The target is a VRR-NUC domain-containing protein.

Target sequence: MSFPQRRKTVNRSEEVEQAKVVRWSHLPAVRSLMPALRWLHHSPNGGRRDAFTGAQMKALGVKPGFPDLVLPARAGDSIGLIIEMKSDTGRASDAQKEWIEHFKAQGWETAIARSASEARTILCEYLGITPDSAPALDA

Starting minibinder, 63 residues: MKPIELTEAEILIEAERLSPDVLRVKIIYKITGEIKEQILDEKKASTRILYRRVKRALKRAAQ

Predicted complex (target, then binder):
Amino acid sequence: MSFPQRRKTVNRSEEVEQAKVVRWSHLPAVRSLMPALRWLHHSPNGGRRDAFTGAQMKALGVKPGFPDLVLPARAGDSIGLIIEMKSDTGRASDAQKEWIEHFKAQGWETAIARSASEARTILCEYLGITPDSAPALDA
Amino acid sequence: MKPIELTEAEILIEAERLSPDVLRVKIIYKITGEIKEQILDEKKASTRILYRRVKRALKRAAQ
Repeated sequence: MSFPQRRKTVNRSEEVEQAKVVRWSHLPAVRSLMPALRWLHHSPNGGRRDAFTGAQMKALGVKPGFPDLVLPARAGDSIGLIIEMKSDTGRASDAQKEWIEHFKAQGWETAIARSASEARTILCEYLGITPDSAPALDA
Repeated sequence: MKPIELTEAEILIEAERLSPDVLRVKIIYKITGEIKEQILDEKKASTRILYRRVKRALKRAAQ
């Protein structure tokens, strides 16, 4: 029987997918077509080790479950859009659900994306662009 | 059934009721000029942001 010490493997699929759509949003052709993407912002939800502990983040007002991506730009009848990034099997926590319901009540559009491709589609549709008319993620 | 024409800042929506729960929706994207037609079932929850916007716009027009 083998006894290798099992390393804790960090699942980074959500972070990788989020980074892909953020890089896409910085492309000049994308920003020209959808200028509002200048305001797409990732709000740190705590969990980064390199700058803060949990106690420090709470003291600075960080709250659990805040959405991963925020776009405070009006489109249609919505004053902004939030996107929660999830893995294929990930589910919104109770805290995340509370934030999503609150944003809906305040007139925001809300979405869950399980890939960079989904997030790209959400951003395009929110801003009134058919995804086929926008640069691809790997452009 | 008479088509309903709706206007949003980035899209123009034309909708025609085909049955009590089903609409034909034509969406015109103002920035690109693209046109999409979709069949929308009002009984089904929609995860797509576009369909949710269409449903809200139609609800406002019915008021």

All structures and binding effects here are computed rather than measured, so they may be mistaken.

## Round 1: R17K

The first swap, R17K in the binder's second strand, ranks lower than the starting design. Lysine keeps the positive charge but gives up arginine's broad guanidinium group. Neither version has a reliable placement on the target, so contacts cannot explain the difference. The starting design remains the parent sequence, on which the next swaps are made.

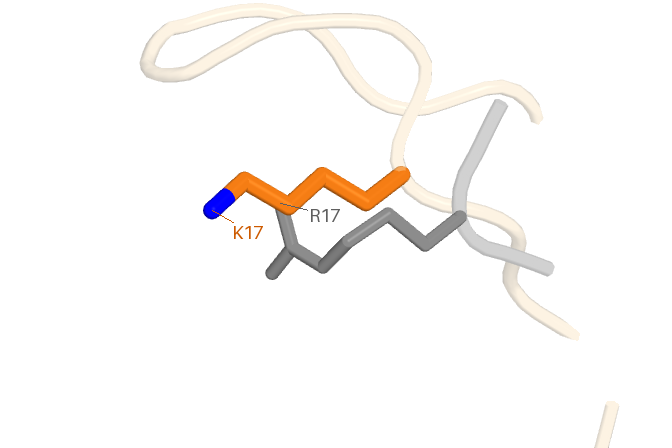
R17K, with the old side chain in gray and the new one in orange; target residues, blue in the close-ups, are too distant to be drawn here. Here and below, any dashes link polar atoms that lie close in one sampled model; some don't hold up in repeat predictions, and the text doesn't count them.

## Round 2: E8D and R56Q

With E8D in a binder loop and R56Q in its helix, predicted binding is reduced. One swap shortens an acidic side chain, and the other replaces a positive charge with a neutral amide. The binder still finds no dependable position on the target, leaving the cause unclear, and the pair is dropped.

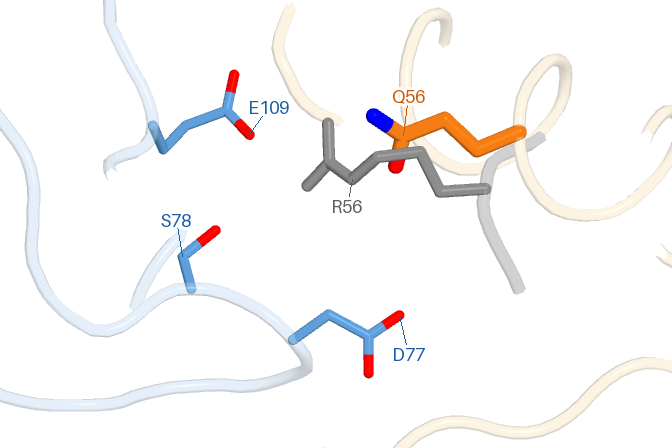
R56Q with target residues Asp77, Ser78 and Glu109.

## Round 3: E8D and I28K

Pairing E8D with I28K, in the third strand, gives a large predicted gain. The binder now settles into a defined position, yet neither Asp8 nor Lys28 keeps a steady contact with the target.

The effect may be indirect, through the shape of the loop or the exchange of a hydrophobic strand residue for a charged one. This round cannot divide the credit, and both swaps enter the parent sequence.

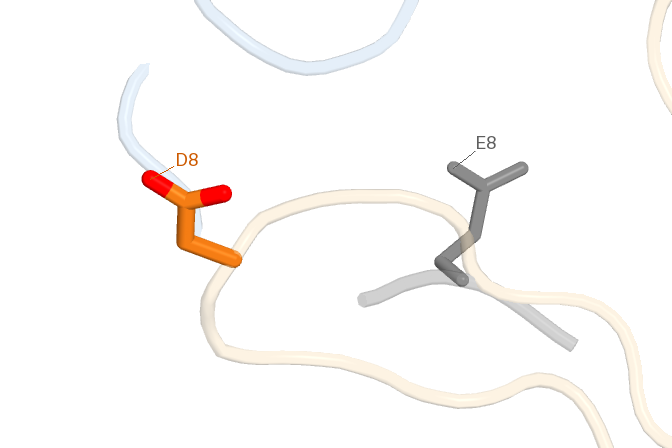
E8D with the old binder overlaid on the new pose, and no target residue near enough to draw.

## Round 4: E10R and K59E

Computed binding goes down with E10R and K59E. In the second strand, the binder's Glu10 rests against target Gly128, whereas Arg10 lies against target Leu127 and hydrogen bonds to the backbone of Arg74. Helix position 59 makes no lasting contact with either charge.

Elsewhere, binder Asp8 gains a hydrogen bond to the target's Gly76 backbone, and binder Tyr29 meets Gly128 and Ile129. These added contacts do not explain the loss, and the parent sequence stays as it is.

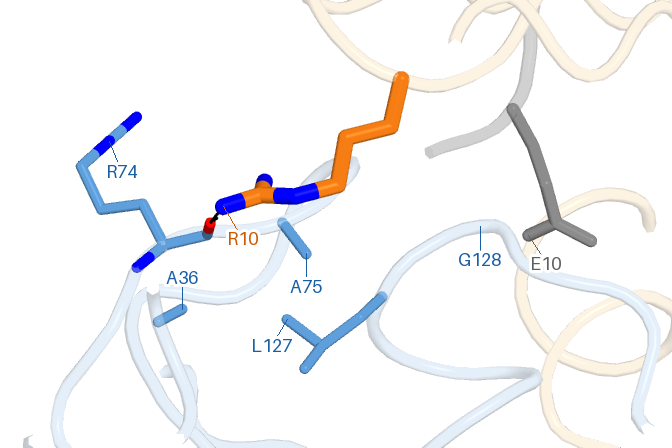
E10R, with the old binder overlaid on the new pose, among target Ala36, Arg74, Ala75, Leu127 and Gly128.

## Round 5: I49F

The helix swap I49F brings a large predicted loss. The binder's Ile49 sits against target Glu109, Ile122 and Tyr126, and with phenylalanine there the binder can no longer be placed reliably. Both side chains are hydrophobic, so the likely problem is shape: a rigid aromatic ring may be too bulky for this patch.

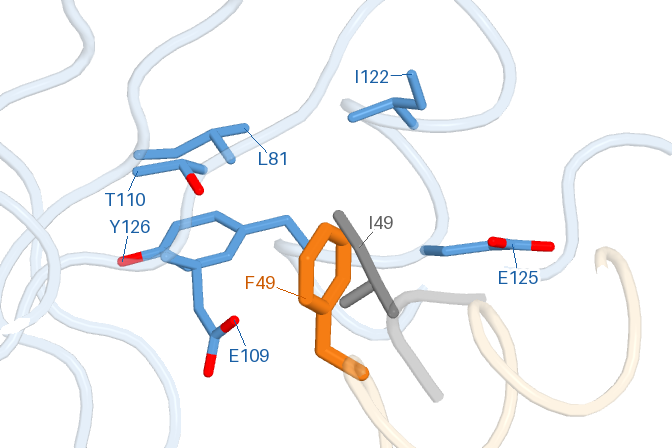
I49F beside target Leu81, Glu109, Thr110, Ile122, Glu125 and Tyr126.

## Round 6: D8E

Restoring the original loop residue with D8E ranks far lower. Although the binder's Asp8 has no steady target contact, lengthening it by one methylene leaves the docking uncertain.

This isolates part of round 3, showing that Lys28 is not enough without Asp8. Aspartate often suits tight turns, so it may help shape the loop, though the contacts offer no evidence on this. Asp8 stays.

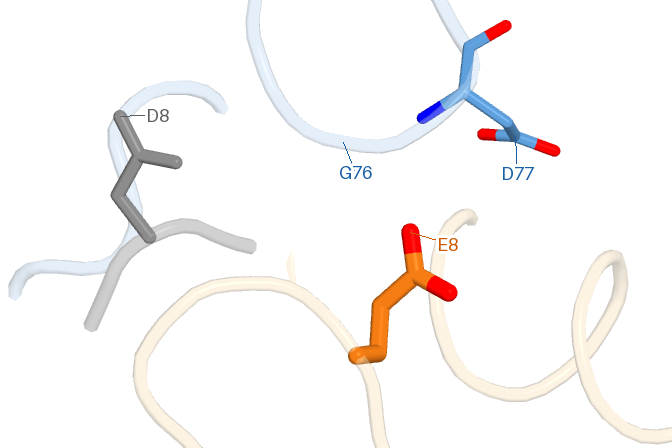
D8E overlaid on the earlier pose, near target Gly76 and Asp77.

## Round 7: A45Q and L50F

The modelled interface deteriorates with the helix swaps A45Q and L50F. The binder's Ala45 only grazes target Glu118 and Ile122, while Gln45 presses against both and hydrogen bonds to the Ile112 backbone. Position 50 just brushes target Glu125 as either leucine or phenylalanine.

Meanwhile, binder Tyr29 loses its contact with target Thr130. A closer fit at the helix may come at the strands' expense, but neither swap can be blamed alone, and neither is kept.

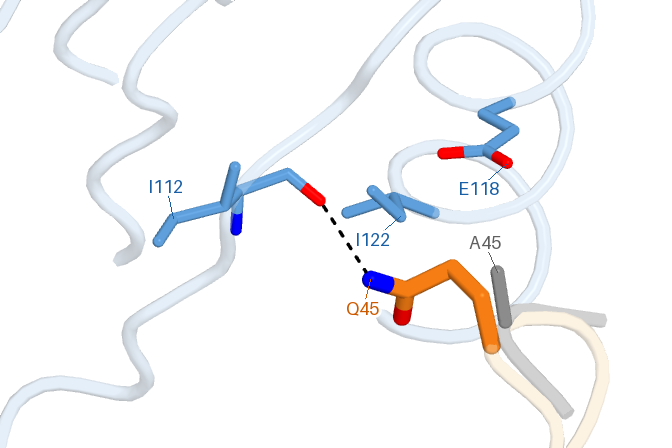
A45Q with target Ile112, Glu118 and Ile122.

## Round 8: E10T and R53V

Predicted binding is sharply reduced by E10T together with R53V. In the parent sequence, Glu10 touches target Gly128, and Arg53 reaches from the helix to hydrogen bond with the target backbone at Ala75, Glu125 and Tyr126. The variant has no trustworthy placement.

Valine's short hydrocarbon side chain cannot make those bonds, so losing Arg53 is the more plausible cause, although Thr10 may contribute.

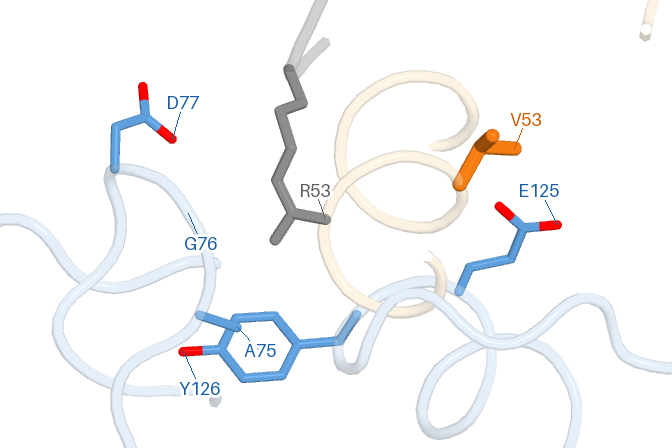
R53V overlaid on the earlier pose, with target Ala75, Gly76, Asp77, Glu125 and Tyr126.

## Round 9: E10Q and S46V

With E10Q and S46V, computed binding goes up a great deal. The binder's Gln10 keeps the contact with target Gly128 while shedding a negative charge. On the helix, Ser46 only skims target Thr121 and Glu125, whereas Val46 sits against Glu118 and Thr121.

Binder Thr7 also gains contact with target Ala75, and binder Ala9 and Tyr29 with Gly128. In exchange, binder Ile49 leaves target Ile122, and Arg53 loses its bond to the Ala75 backbone.

Valine probably fits the nonpolar parts of the target's helix side chains better than serine, and a neutral residue 10 may be more comfortable near this acidic surface. Their shares are unresolved, and both join the parent sequence.

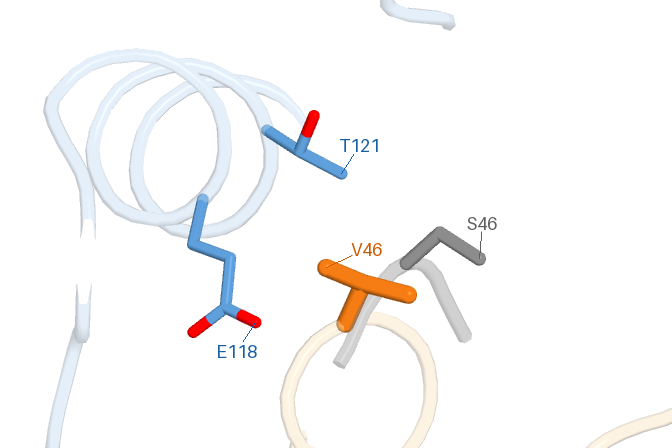
S46V next to target Glu118 and Thr121.

## Round 10: E34L and K36Q

Two swaps in the fourth strand, E34L and K36Q, produce a large predicted loss. Beforehand, binder Glu34 lightly touches target Thr130 and Ser133, and binder Lys36 grazes Thr130. Afterwards, no reliable binding position emerges. Such faint contacts hardly explain so big a drop, though these charged residues might also support the binder's own sheet.

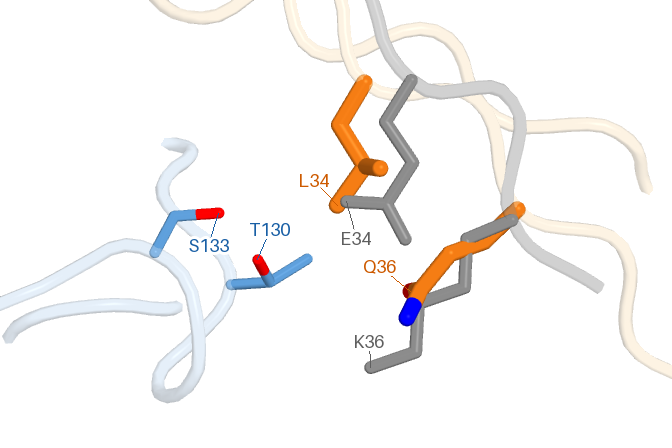
E34L and K36Q with target Thr130 and Ser133.

## Round 11: A45R and V46N

The variant carrying A45R and V46N ranks lower than the parent sequence. Where the binder's Ala45 makes only glancing contacts, Arg45 forms a salt bridge with target Glu118, but it also lies against the similarly charged Arg114. Binder Asn46 merely brushes target Glu118, Thr121 and Glu125, giving up valine's packing.

Binder Ile49 regains target Ile122, yet charge repulsion, a looser fit at position 46, or both seem to outweigh the additions.

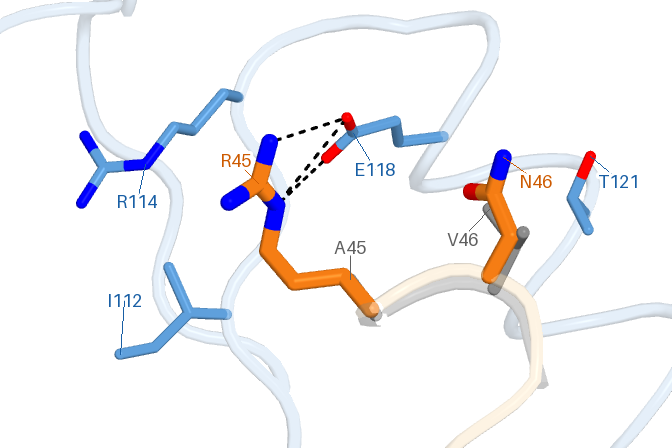
A45R and V46N among target Ile112, Arg114, Glu118 and Thr121.

## Round 12: L6Y and T7F

Computed binding falls steeply when L6Y and T7F put aromatic rings on the first strand. The binder's Thr7 rests on target Ala75 and Gly76, with Leu6 skimming Gly76 and Asp77. Neither replacement holds a steady contact.

Packing also disappears between binder Ala9 and target Gly128, and between binder Arg56 and target Asp77. New interactions, including a hydrogen bond from binder Glu34 to Ser133 and a salt bridge from binder Lys36 to Asp132, do not compensate. The rings may be too large to lie along the target loop.

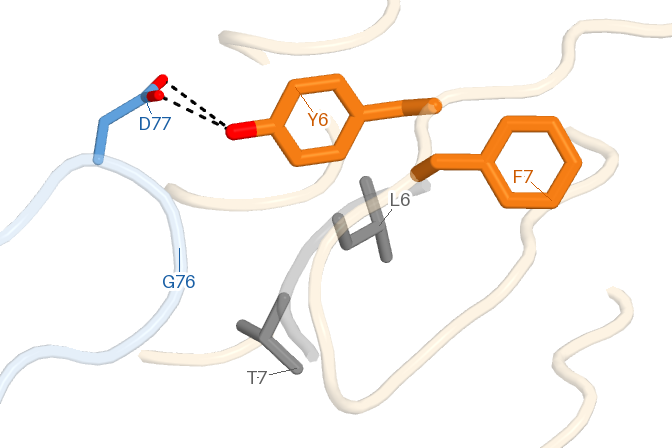
L6Y and T7F, with the old binder overlaid on the new pose, near target Gly76 and Asp77.

## Round 13: I31D and V46H

With I31D and V46H, the modelled interface deteriorates badly. The binder's loop residue Ile31 makes a hydrophobic contact with target Ile129, which Asp31 does not maintain. His46 only grazes target Thr121 and Glu125, in place of valine's closer fit against Glu118 and Thr121.

Neighbouring helix residues 45, 47 and 49 pick up contacts, but the binder loses those that Thr7, Ala9 and Tyr29 gained in round 9. Both swaps replace a branched hydrophobic side chain with a polar one, and either could drive the loss.

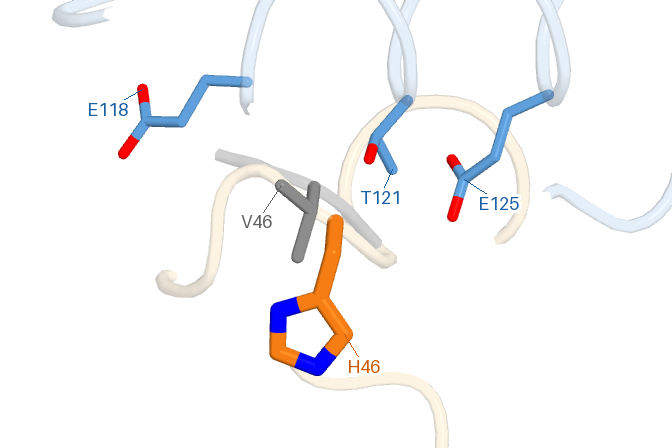
V46H with target Glu118, Thr121 and Glu125.

## Round 14: I49L

Predicted binding is improved by I49L alone. Like isoleucine, the binder's Leu49 lies against target Glu109 and Tyr126, so the contact changes appear elsewhere. Binder Gln10 gains a hydrogen bond to the backbone of target Glu125, Tyr29 also bonds to Glu125, and Glu34 settles against target Thr130.

Binder Arg52 gives up its salt bridge to target Glu109 and its bond to the Thr110 backbone, and Arg56 stops packing against target Asp77. Leucine matches isoleucine in size but branches farther from the backbone, which may let the binder seat differently without phenylalanine's bulk. Leu49 is carried forward.

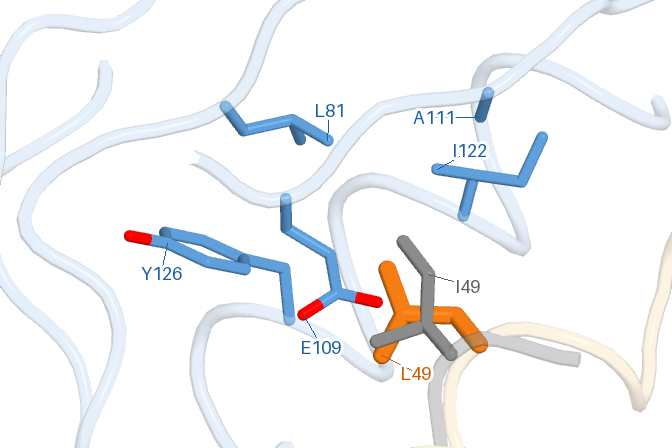
I49L surrounded by target Leu81, Glu109, Ala111, Ile122 and Tyr126.

## Round 15: T7R and I31Y

Combining T7R with I31Y ranks far lower than the new parent sequence. The binder's Thr7 fits against target Ala75 and Gly76, and its Ile31 against Ile129. With both enlarged, the binder has no well-defined position. Together with rounds 12 and 13, this suggests that compact side chains suit these sites, although neither site is changed alone.

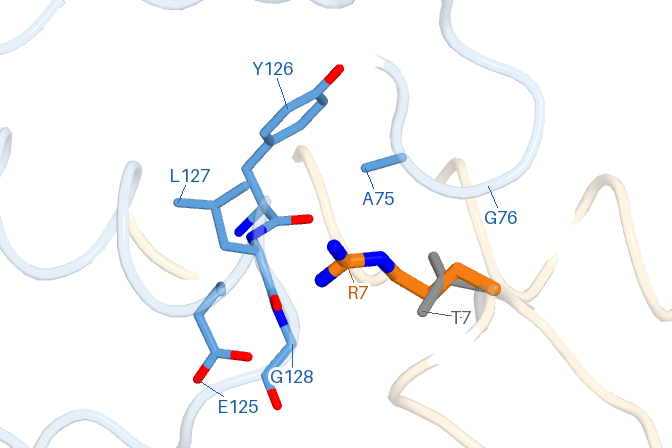
T7R with target Ala75, Gly76 and the stretch from Glu125 to Gly128.

## Round 16: R53H and R60S

A large predicted loss follows the helix swaps R53H and R60S. The binder's Arg53 hydrogen bonds to the backbone of target Glu125 and Tyr126 and leans on Tyr126, while Arg60 lies against target Asp77 in a salt bridge. The variant cannot be placed with confidence.

Histidine is shorter and mostly neutral, and serine cannot form a salt bridge, so lost reach and charge are a reasonable explanation. Both arginines stay.

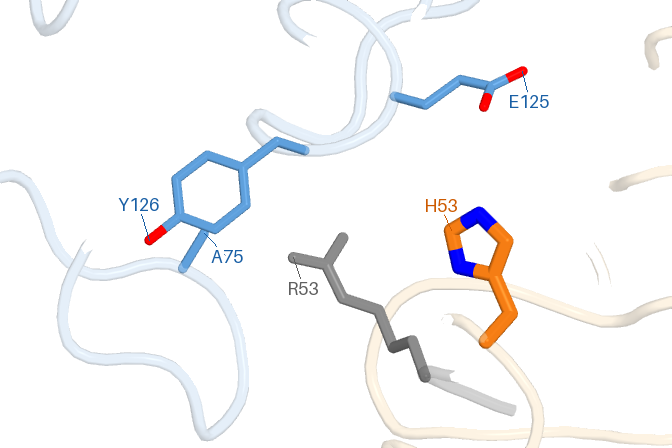
R53H beside target Ala75, Glu125 and Tyr126.

## Round 17: P3E and K26R

Computed binding goes far down with P3E and K26R. Neither the binder's Pro3, in a loop near the N-terminus, nor Lys26, in the third strand, steadily touches the target, yet the variant's docking becomes uncertain. The contacts do not explain this, and an effect on the binder's own conformation is only a possibility.

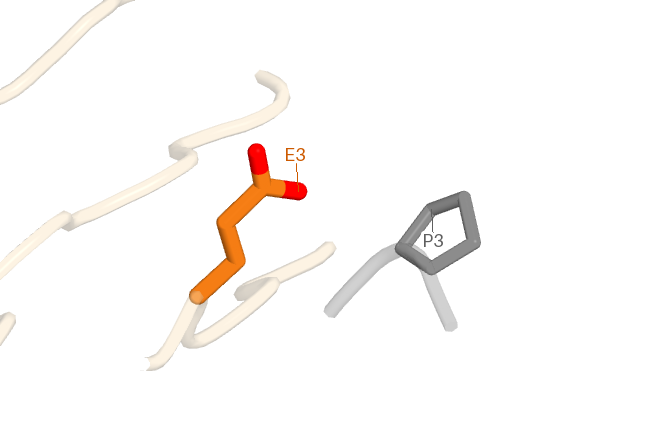
P3E overlaid on the earlier pose, with no target residue close enough to show.

## What the predictions favor

The best design overall comes from round 14. It carries E8D, E10Q, I28K, S46V and I49L, ranks far higher than the start, and has a confidently predicted interface.

Final sequence: MKPIELTDAQILIEAERLSPDVLRVKIKYKITGEIKEQILDEKKAVTRLLYRRVKRALKRAAQ

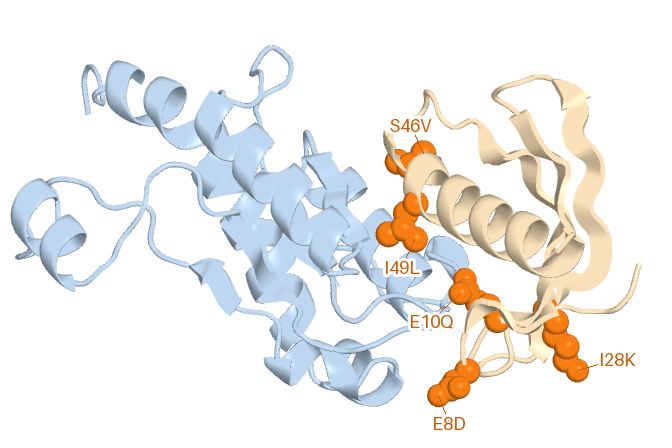
The final complex, with the target in pale blue, the binder in pale orange and side chains that differ from the start as orange spheres.

On the binder's helix, the predictions favor modest aliphatic side chains: valine at 46 against target Glu118 and Thr121, and leucine at 49 against Glu109 and Tyr126. Farther along, they favor long, positive ones. Binder Arg53 bonds to the target backbone at Glu125 and Tyr126, Arg56 forms salt bridges with Asp77 and Glu109, and Arg60 pairs with Asp77.

On the binder's strands and loops, compact Thr7 fits target Ala75 and Gly76, and hydrophobic Ile31 covers target Ile129. Polar groups complete the modelled interface, with binder Gln10 and Tyr29 hydrogen bonding to target Glu125, and binder Glu34 to Thr130 and Ser133. Binder Asp8 is preferred over glutamate despite making no steady contact.

The predictions disfavor phenylalanine at binder position 49. Less certainly, because the swaps come in pairs, they disfavor bulky residues at 6 and 7, long ones at 45, polar ones at 46, aspartate or tyrosine at 31, and removal of the interface arginines. An added hydrogen bond or salt bridge is no guarantee of a predicted gain, particularly when existing packing is lost along with it.